Scientist: An arginine in a target loop sits where the antibody's heavy and light chains meet. The target is an ArsR/SmtB family metalloregulator transcription factor from Pseudomonadota: MAENAAQAAAFLKALSHQGRLMILCHLSNGERSVGELEGLLDMRQAAVSQMLARLREEGFVTNRRDGKVIYYRLKDENVSQVIGLLYKLFCEGQPAG

The starting antibody Fv, numbered sequentially along each chain, is: VH: QVQLVQSGAEVKKPGSSVKVSCKASGYNATIPSMEWVRQAPGQGLEWMGIIYPKFGLIDYNQRFKGRVTITADESTSTAYMELSSLRSEDTAVYYCARPANREIDVMVLWGQGTLVTVSS VL: DIVMTQTPLSLSVTPGQPASISCRSSQSLLNEYGINLLHWYLQKPGQSPQLLIYEASNRLSGVPDRFSGSGSGTDFTLKISRVEAEDVGVYYCMQDLEFPLTFGQGTKLEIK

Structure prediction before any mutation:
């Protein structure tokens, strides 16, 4: 019981970052490359790459290589369910313009 | 025309802290990022870190690990860089810089620089 | 960290003659779109740095056309076709492919 609570607390603590949450929300609908996220967030490649590296280290995303391009996606179903809920609560229904 | 105006020169003792401000003014004062670069006398340029206020993203050069804090106040269009536990080798000119527009997303606009002198 | 190496570190040029500065990175600076994330800055005496060339070869508006950038991957060159007195200062290459952003050591250009 205490082990599960500590694990959940660490998971939530890692999500307490606005930029990381923005990336994870964009991955809710499928995989994206660094370049696609750069355009969606209007941020430099270096900044997006750094956030993705941290998210991968923390177990929120995984990647695959397709030639010179690296695509990222949510790590697993548990991550997808949590992020999907956050997306529904905070991101869905945002004005298009 | 956006302009970056930094706070004035400072003389500090070793072990103290300094906080340099960088205020953006003009038509396009709200730019999504601000970077800090320093230059010791007679030396090259050294990147210190960046803040993206809208996203809460802050990243630091590991060479300054634990000693640098970068913040921003969007309501005043002002960014701050604080360097703690000052040493004599921290004597340098400190610059803020940011993109001029969204199309060229590199450091285009630079502040005038703030000389920080660390001496006993 | 990506190491940026400039050569030469100092250059003395007769007015009207060409100058060339090389920058080499420890890894490729090409992104997934084939864009080289390498930029050139000039710091004139007593001034803040100013951007000359972005993304290896694009001249910033207002920069004279005697300045040109070329190269790809790990090897880049800044050329000045005819050096003028106003070109004196220290030239830096910089990469922004990944954090920390890193500069070359600088190339000091002087008029002979």
């Amino acid at each position: 019981m205490a082990e599960n609570a500590a694990q959940a607390a660490a998971f939530l603590k890692a999500l307490s970052h606005q930029g990381r949450l923005m990336i994870l929300c964009h991955l809710s609908n499928g995989e994206r490359s660094v370049g696609e996220l750069e355009g969606l967030l209007d941020m430099r490649q270096a900044a997006v790459s750094q956030m993705l590296a941290r998210l991968r280290e923390e177990g929120f995303v995984t990647n695959r290589r397709d030639g010179k391009v690296i695509y990222y996606r949510l790590k697993d179903e548990n991550v997808s369910q949590v992020i999907g809920l956050l997306y529904k609560l905070f991101c869905e229904g945002q004005p298009a313009g | 025309q956006v302009q970056l105006v930094q706070s004035g020169a400072e003389v500090k003792k070793p072990g103290s802290s300094v906080k340099v401000s960088c205020k953006a003014s003009g038509y396009n004062a709200t730019i999504p990022s601000m970077e800090w670069v320093r230059q010791a006398p007679g030396q090259g340029l050294e990147w210190m870190g960046i803040i993206y206020p809208k996203f809460g993203l802050i990243d630091y050069n590991q060479r300054f690990k634990g000693r640098v804090t970068i913040t921003a106040d969007e309501s005043t269009s002002t960014a701050y860089m604080e360097l703690s536990s000052l040493r004599s080798e921290d004597t340098a000119v400190y610059y803020c810089a940011r993109p001029a527009n969204r199309e060229i997303d590199v450091m285009v606009l630079w502040g005038q620089g703030t000389l920080v002198t660390v001496s006993s | 960290d990506i190491v940026m190496t400039q050569t030469p570190l100092s250059l003395s040029v007769t007015p009207g003659q060409p100058a060339s500065i090389s920058c080499r990175s420890s890894q490729s600076l090409l992104n997934e779109y084939g864009i080289n994330l390498l930029h050139w800055y000039l710091q004139k005496p007593g001034q803040s740095p100013q951007l000359l060339i972005y993304e290896a070869s694009n001249r910033l508006s207002g920069v004279p056309d005697r300045f040109s950038g070329s190269g790809s991957g790990t090897d880049f060159t800044l050329k000045i076709s005819r050096v003028e007195a106003e070109d004196v200062g220290v030239y830096y290459c910089m990469q922004d492919l990944e954090f920390p952003l890193t500069f070359g050591q600088g190339t000091k250009l002087e008029i002979k």

Colleague: That is target Arg44, which forms salt bridges with heavy Glu35 and light Asp96. All structures and binding outcomes here are computational estimates, not measurements.

Scientist: What does light glutamate 32 to phenylalanine do? The glutamate hydrogen-bonds to target Ser33 and the Gly35 backbone, and touches Val69.

Colleague: Predicted affinity falls, and no reliable pose emerges. Losing those hydrogen bonds is a plausible cause. The start remains the incumbent, the best design so far, on which each new one builds.

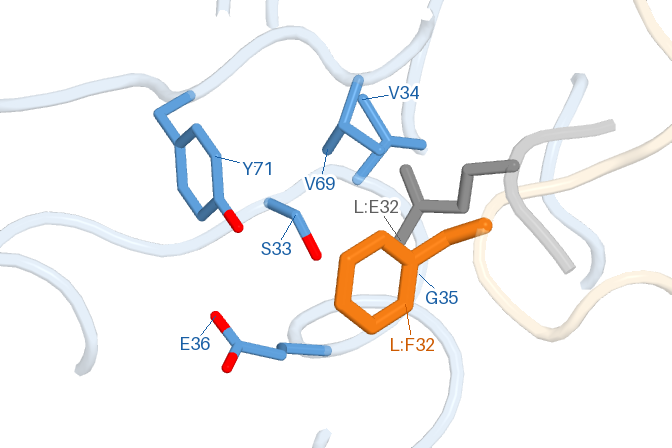
Light glutamate 32 to phenylalanine near target Ser33, Gly35 and Val69, with the old side chain gray, the new orange and the target blue. The close-ups each come from a single predicted structure, whose polar contacts are dashed; the discussion ignores those that don't recur across predictions.

Scientist: And heavy glutamate 35 to lysine with heavy aspartate 105 to glutamate? Both original residues contact target Arg44.

Colleague: This is a poorer predicted binder, with an uncertain pose. Lysine may repel Arg44, though neither substitution is isolated.

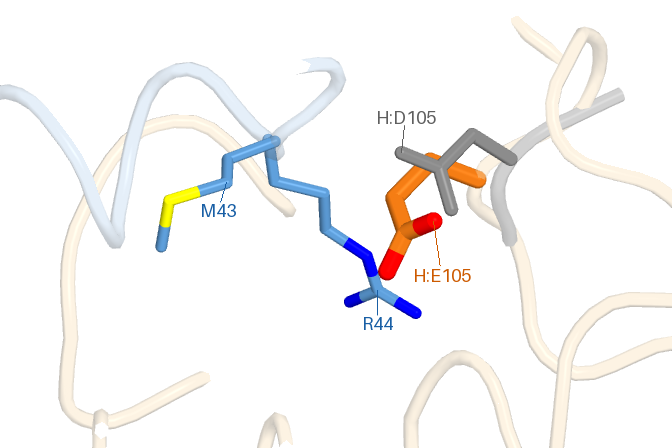
Heavy aspartate 105 to glutamate, overlaid on the earlier pose, near target Met43 and Arg44.

Scientist: What about heavy phenylalanine 55 to glutamate with heavy aspartate 105 to lysine? Phe55 touches target Met22, Leu41 and Met43 and bonds backbone to backbone with Gly19, while Asp105's backbone bonds to Arg44.

Colleague: Predicted affinity rises, making this the incumbent. Both backbone hydrogen bonds persist. Heavy Glu55 trades packing against target Leu41 for Gly19, and heavy Lys105 lies along Asp42, Met43 and Arg44, forming a salt bridge with Asp42. That pairing may outweigh contacts lost at target Gln50, but either substitution could contribute.

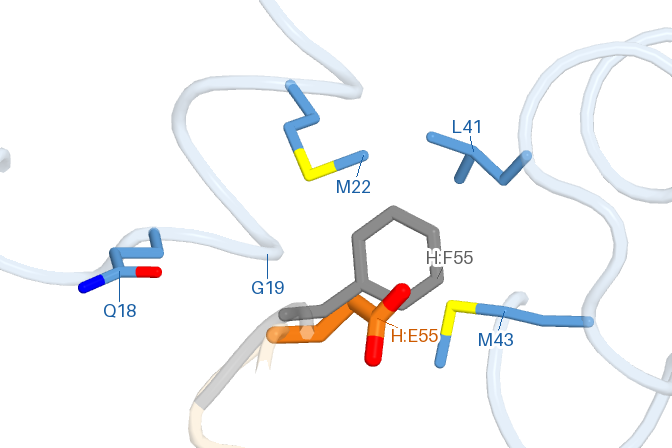
Heavy phenylalanine 55 to glutamate near target Gly19, Met22, Leu41 and Met43.

Scientist: Suppose the light chain takes glutamate 32 to aspartate, aspartate 96 to tyrosine and leucine 97 to arginine. On the target, the originals respectively bond to Ser33 and Gly35, pair with Arg44, and graze Gln45 and Ala46.

Colleague: Predicted affinity decreases sharply, leaving no dependable pose. Removing a charge partner of Arg44 is one possible reason.

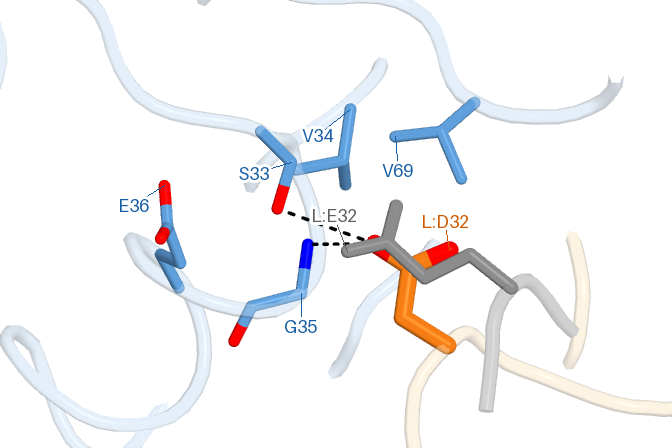
Light glutamate 32 to aspartate near target Ser33, Gly35 and Val69.

Scientist: How about light phenylalanine 99 to methionine with light leucine 101 to tyrosine? Phe99 rests against target Ala46 and Ala47, and Leu101 hardly reaches Arg44.

Colleague: The modelled interface deteriorates. The tyrosine meets target Arg44 and Ala46, but the methionine keeps only Ala47, and heavy Lys105 leaves Met43. A ring at light 99 may cover the small alanines better.

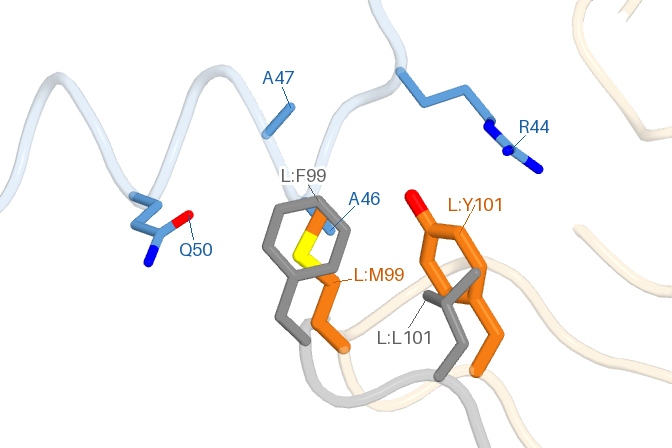
Light phenylalanine 99 to methionine and leucine 101 to tyrosine near target Arg44, Ala46 and Ala47.

Scientist: And heavy lysine 105 to serine alone? The lysine spans target Asp42 to Arg44.

Colleague: Predicted binding is reduced. Serine keeps only the backbone hydrogen bond to Arg44, suggesting that lysine's reach and positive charge are useful here.

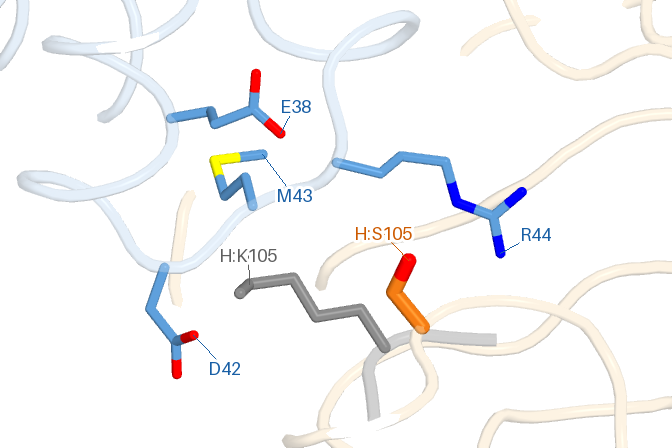
Heavy lysine 105 to serine near target Asp42, Met43 and Arg44.

Scientist: What of heavy glutamate 55 to tyrosine? The glutamate lies against target Gly19, Met22 and Met43.

Colleague: Predicted binding is essentially unchanged, so Glu55 stays. Tyrosine retains those contacts, touches target Leu41 and hydrogen-bonds to its backbone. Elsewhere, heavy Asp59 regains a bond to target Gln50, while heavy Lys105 loses packing against Asp42. Added contacts need not bring a net gain.

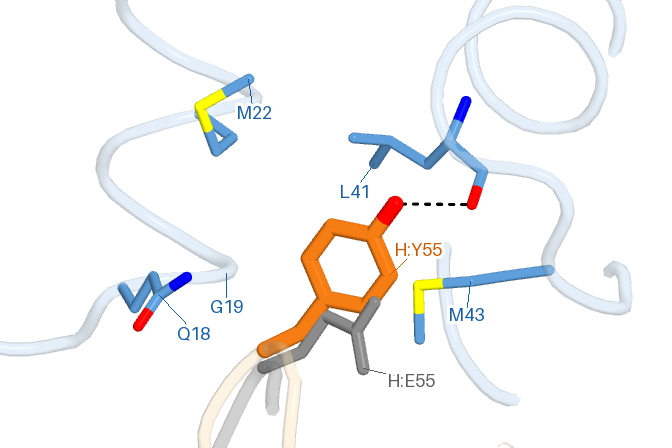
Heavy glutamate 55 to tyrosine near target Gly19, Met22, Leu41 and Met43.

Scientist: Consider heavy lysine 105 to arginine with light tyrosine 33 to leucine. The lysine pairs with target Asp42, and the tyrosine touches Gly35 and bonds to the Glu36 backbone.

Colleague: Predicted affinity stays about level, and the incumbent holds. Arginine forms salt bridges with target Glu38 and Asp42, while leucine only brushes Val69. A gain and a loss might cancel, or both might be small.

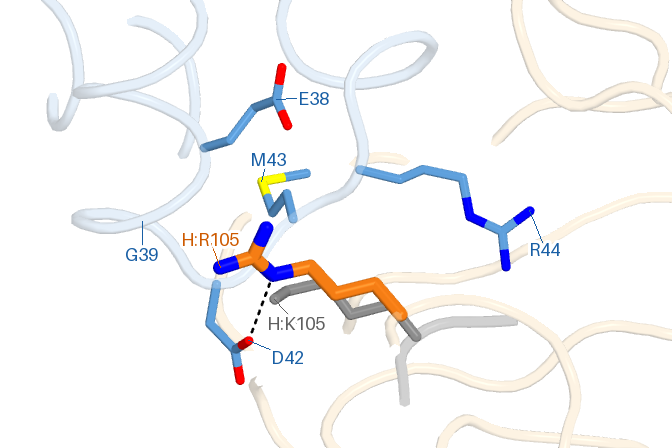
Heavy lysine 105 to arginine near target Glu38, Asp42 and Arg44.

Scientist: What follows from heavy lysine 105 to proline, light glutamate 32 to aspartate and light leucine 37 to histidine? On the target, the lysine spans Asp42 to Arg44, the glutamate bonds to Ser33 and Gly35, and the leucine touches Gln45.

Colleague: A much poorer predicted binder, with no trustworthy pose. Proline lacks both lysine's charge and a backbone amide hydrogen, which could matter, as could aspartate's shorter reach.

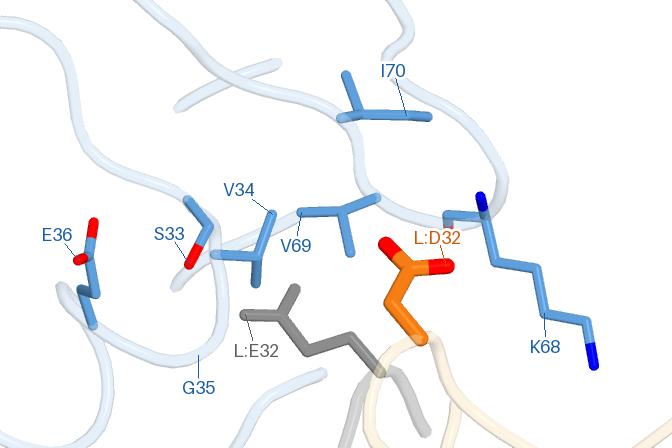
Light glutamate 32 to aspartate near target Ser33, Gly35, Lys68 and Val69.

Scientist: And heavy lysine 105 to arginine with heavy valine 106 to proline? The lysine pairs with target Asp42, and the valine skims Arg44.

Colleague: Predicted binding is about the same, so neither is kept. Arginine again adds target Glu38, and proline remains marginal. The extra salt bridge seems to offer little over lysine.

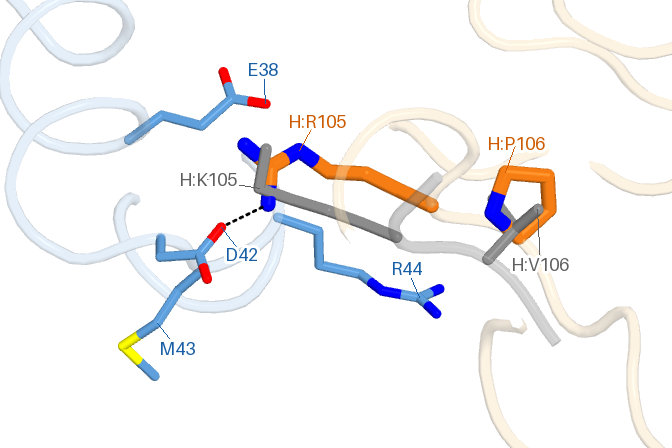
Heavy lysine 105 to arginine and valine 106 to proline near target Glu38, Asp42 and Arg44.

Scientist: How do heavy glutamate 55 to leucine and heavy glycine 56 to threonine fare? The original backbones hydrogen-bond to target Gly19 and His17, respectively.

Colleague: Predicted affinity decreases. Both bonds disappear. Leucine bonds through its backbone to target Gln18 and keeps Met43 but loses Met22, while threonine scarcely meets Gln18. Glycine may permit a loop shape that branched threonine resists, though leucine could share the blame.

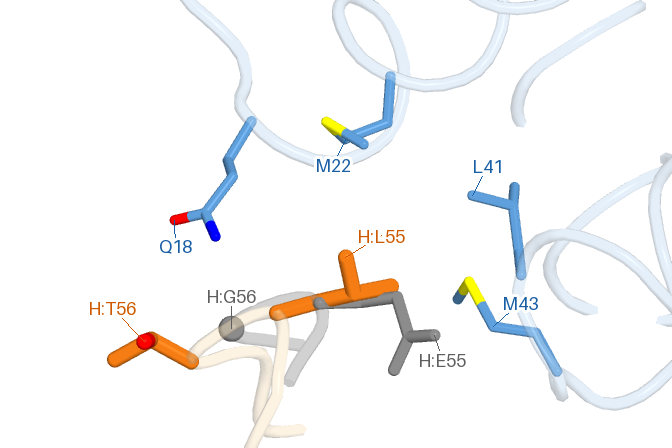
Heavy glutamate 55 to leucine and glycine 56 to threonine near target Gln18, Met22 and Met43, with the old binder overlaid on the new pose.

Scientist: Take heavy leucine 57 to serine with light aspartate 96 to glutamine. The leucine touches target Ala47 and Met51, and the aspartate pairs with Arg44.

Colleague: Predicted affinity falls steeply, and the pose is unresolved. Giving up hydrophobic bulk and a salt bridge together probably costs too much.

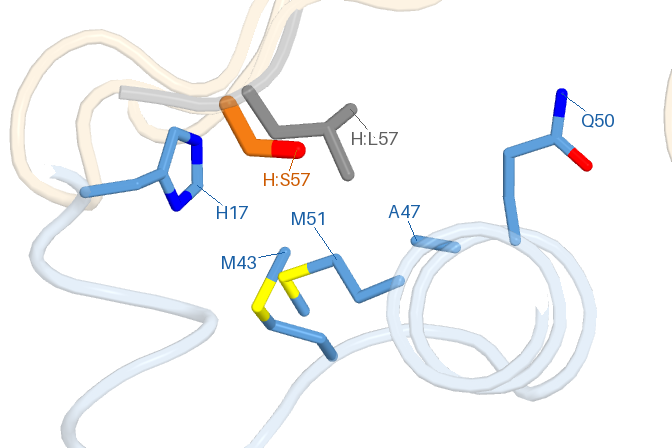
Heavy leucine 57 to serine near target Met43, Ala47 and Met51.

Scientist: And heavy leucine 57 to phenylalanine, at that same contact with target Ala47 and Met51?

Colleague: Predicted affinity increases greatly, and this becomes the incumbent. The ring keeps those neighbours and adds target Met43 and Gln50, probably filling this largely hydrophobic patch more fully. Among other shifts, heavy Asp59 bonds to Gln50, light Phe99 reaches Arg44, and light Leu37 loosens from Gln45.

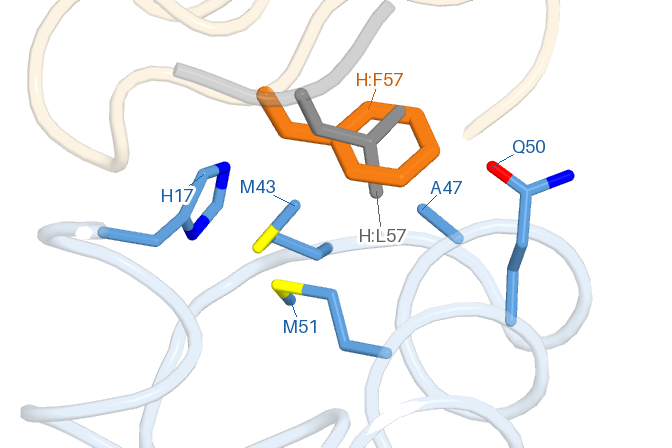
Heavy leucine 57 to phenylalanine near target Met43, Ala47, Gln50 and Met51.

Scientist: What about heavy phenylalanine 57 to leucine, light glycine 34 to glutamate and light phenylalanine 99 to tyrosine? Phe57 covers that patch, Gly34 has no stable contact, and Phe99 meets target Arg44, Ala46 and Ala47.

Colleague: The modelled interface deteriorates markedly. Leucine touches target His17 but loses Gln50 and Met51, tyrosine trades Arg44 for Gln50, and heavy Gly56 loses its His17 bond. Removing the heavy-chain ring likely explains much of it, despite a new salt bridge from light Glu34 to target Lys68.

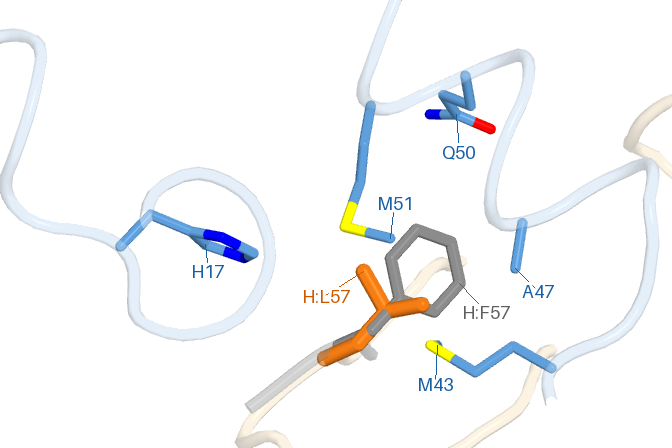
Heavy phenylalanine 57 to leucine near target His17, Met43, Ala47 and Met51.

Scientist: Suppose we combine heavy isoleucine 50 to glutamate, heavy tyrosine 52 to phenylalanine and light aspartate 96 to phenylalanine. Ile50 grazes target Arg44, Asp96 pairs with it, and Tyr52 bonds to its backbone while touching Met43 and Ala47.

Colleague: Predicted binding is greatly reduced, without a credible pose. The phenylalanines cannot supply those polar bonds to Arg44, and the new glutamate apparently fails to compensate.

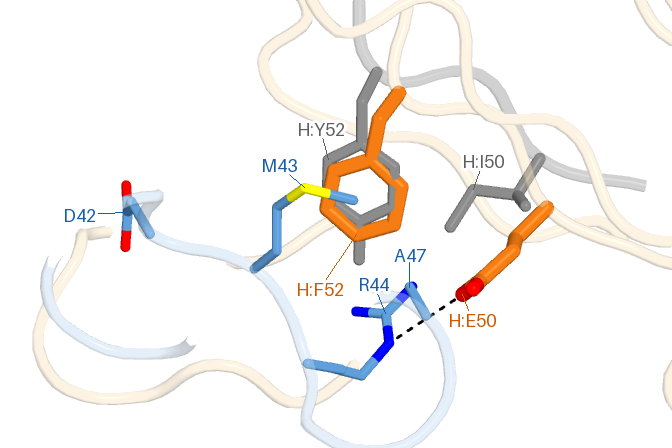
Heavy tyrosine 52 to phenylalanine and isoleucine 50 to glutamate near target Met43, Arg44 and Ala47.

Scientist: And heavy proline 32 to lysine, light tyrosine 33 to serine and light leucine 37 to histidine? Pro32 has no lasting contact, Tyr33 now bonds to target Ser33 and Gly35 and touches Val69, and Leu37 brushes Gln45.

Colleague: The modelled interface improves, giving a new incumbent. The lysine hydrogen-bonds to target Leu41's backbone and touches Asp42, while the histidine rests against Gln45 and hydrogen-bonds to it. Together these may outweigh the serine's lack of contact and heavy Tyr52's loss of Ala47.

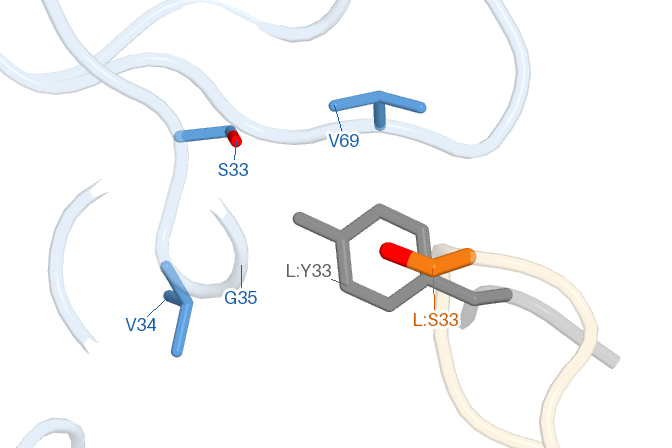
Light tyrosine 33 to serine near target Ser33, Gly35 and Val69.

Scientist: Which design is best overall?

Colleague: That one, a far better predicted binder than the start. It carries heavy Lys32, Glu55, Phe57 and Lys105, with light Ser33 and His37: VH: QVQLVQSGAEVKKPGSSVKVSCKASGYNATIKSMEWVRQAPGQGLEWMGIIYPKEGFIDYNQRFKGRVTITADESTSTAYMELSSLRSEDTAVYYCARPANREIKVMVLWGQGTLVTVSS VL: DIVMTQTPLSLSVTPGQPASISCRSSQSLLNESGINHLHWYLQKPGQSPQLLIYEASNRLSGVPDRFSGSGSGTDFTLKISRVEAEDVGVYYCMQDLEFPLTFGQGTKLEIK

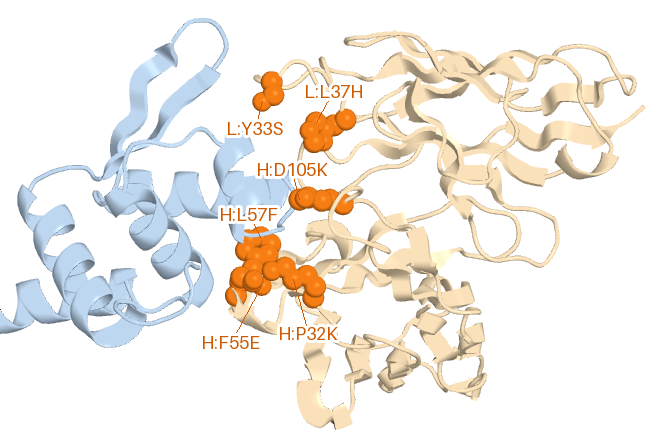
The whole final complex, with the target pale blue, the binder pale orange and side chains that differ from the start as orange spheres.

Scientist: So what does this target want from a binder?

Colleague: The predictions favor an aromatic ring at heavy 57, against target Met43, Ala47, Gln50 and Met51, and a long, positive side chain at heavy 105, beside Asp42. Single substitutions support both.

Combined substitutions suggest surrounding target Arg44 with acids at heavy 35 and light 96, tyrosine at heavy 52 and phenylalanine at light 99. They also point to hydrogen-bonding side chains at heavy 32 and light 37, for target Leu41's backbone and Gln45. Heavy 55 accepts glutamate or tyrosine, both preserving the backbone bond to Gly19, and glycine seems worth keeping at heavy 56.

The predictions argue against shrinking heavy 57, putting serine or proline at heavy 105, or placing phenylalanine at light 32. Avoid removing the acids around target Arg44 too: every design that does so, always alongside other substitutions, is a poorer predicted binder.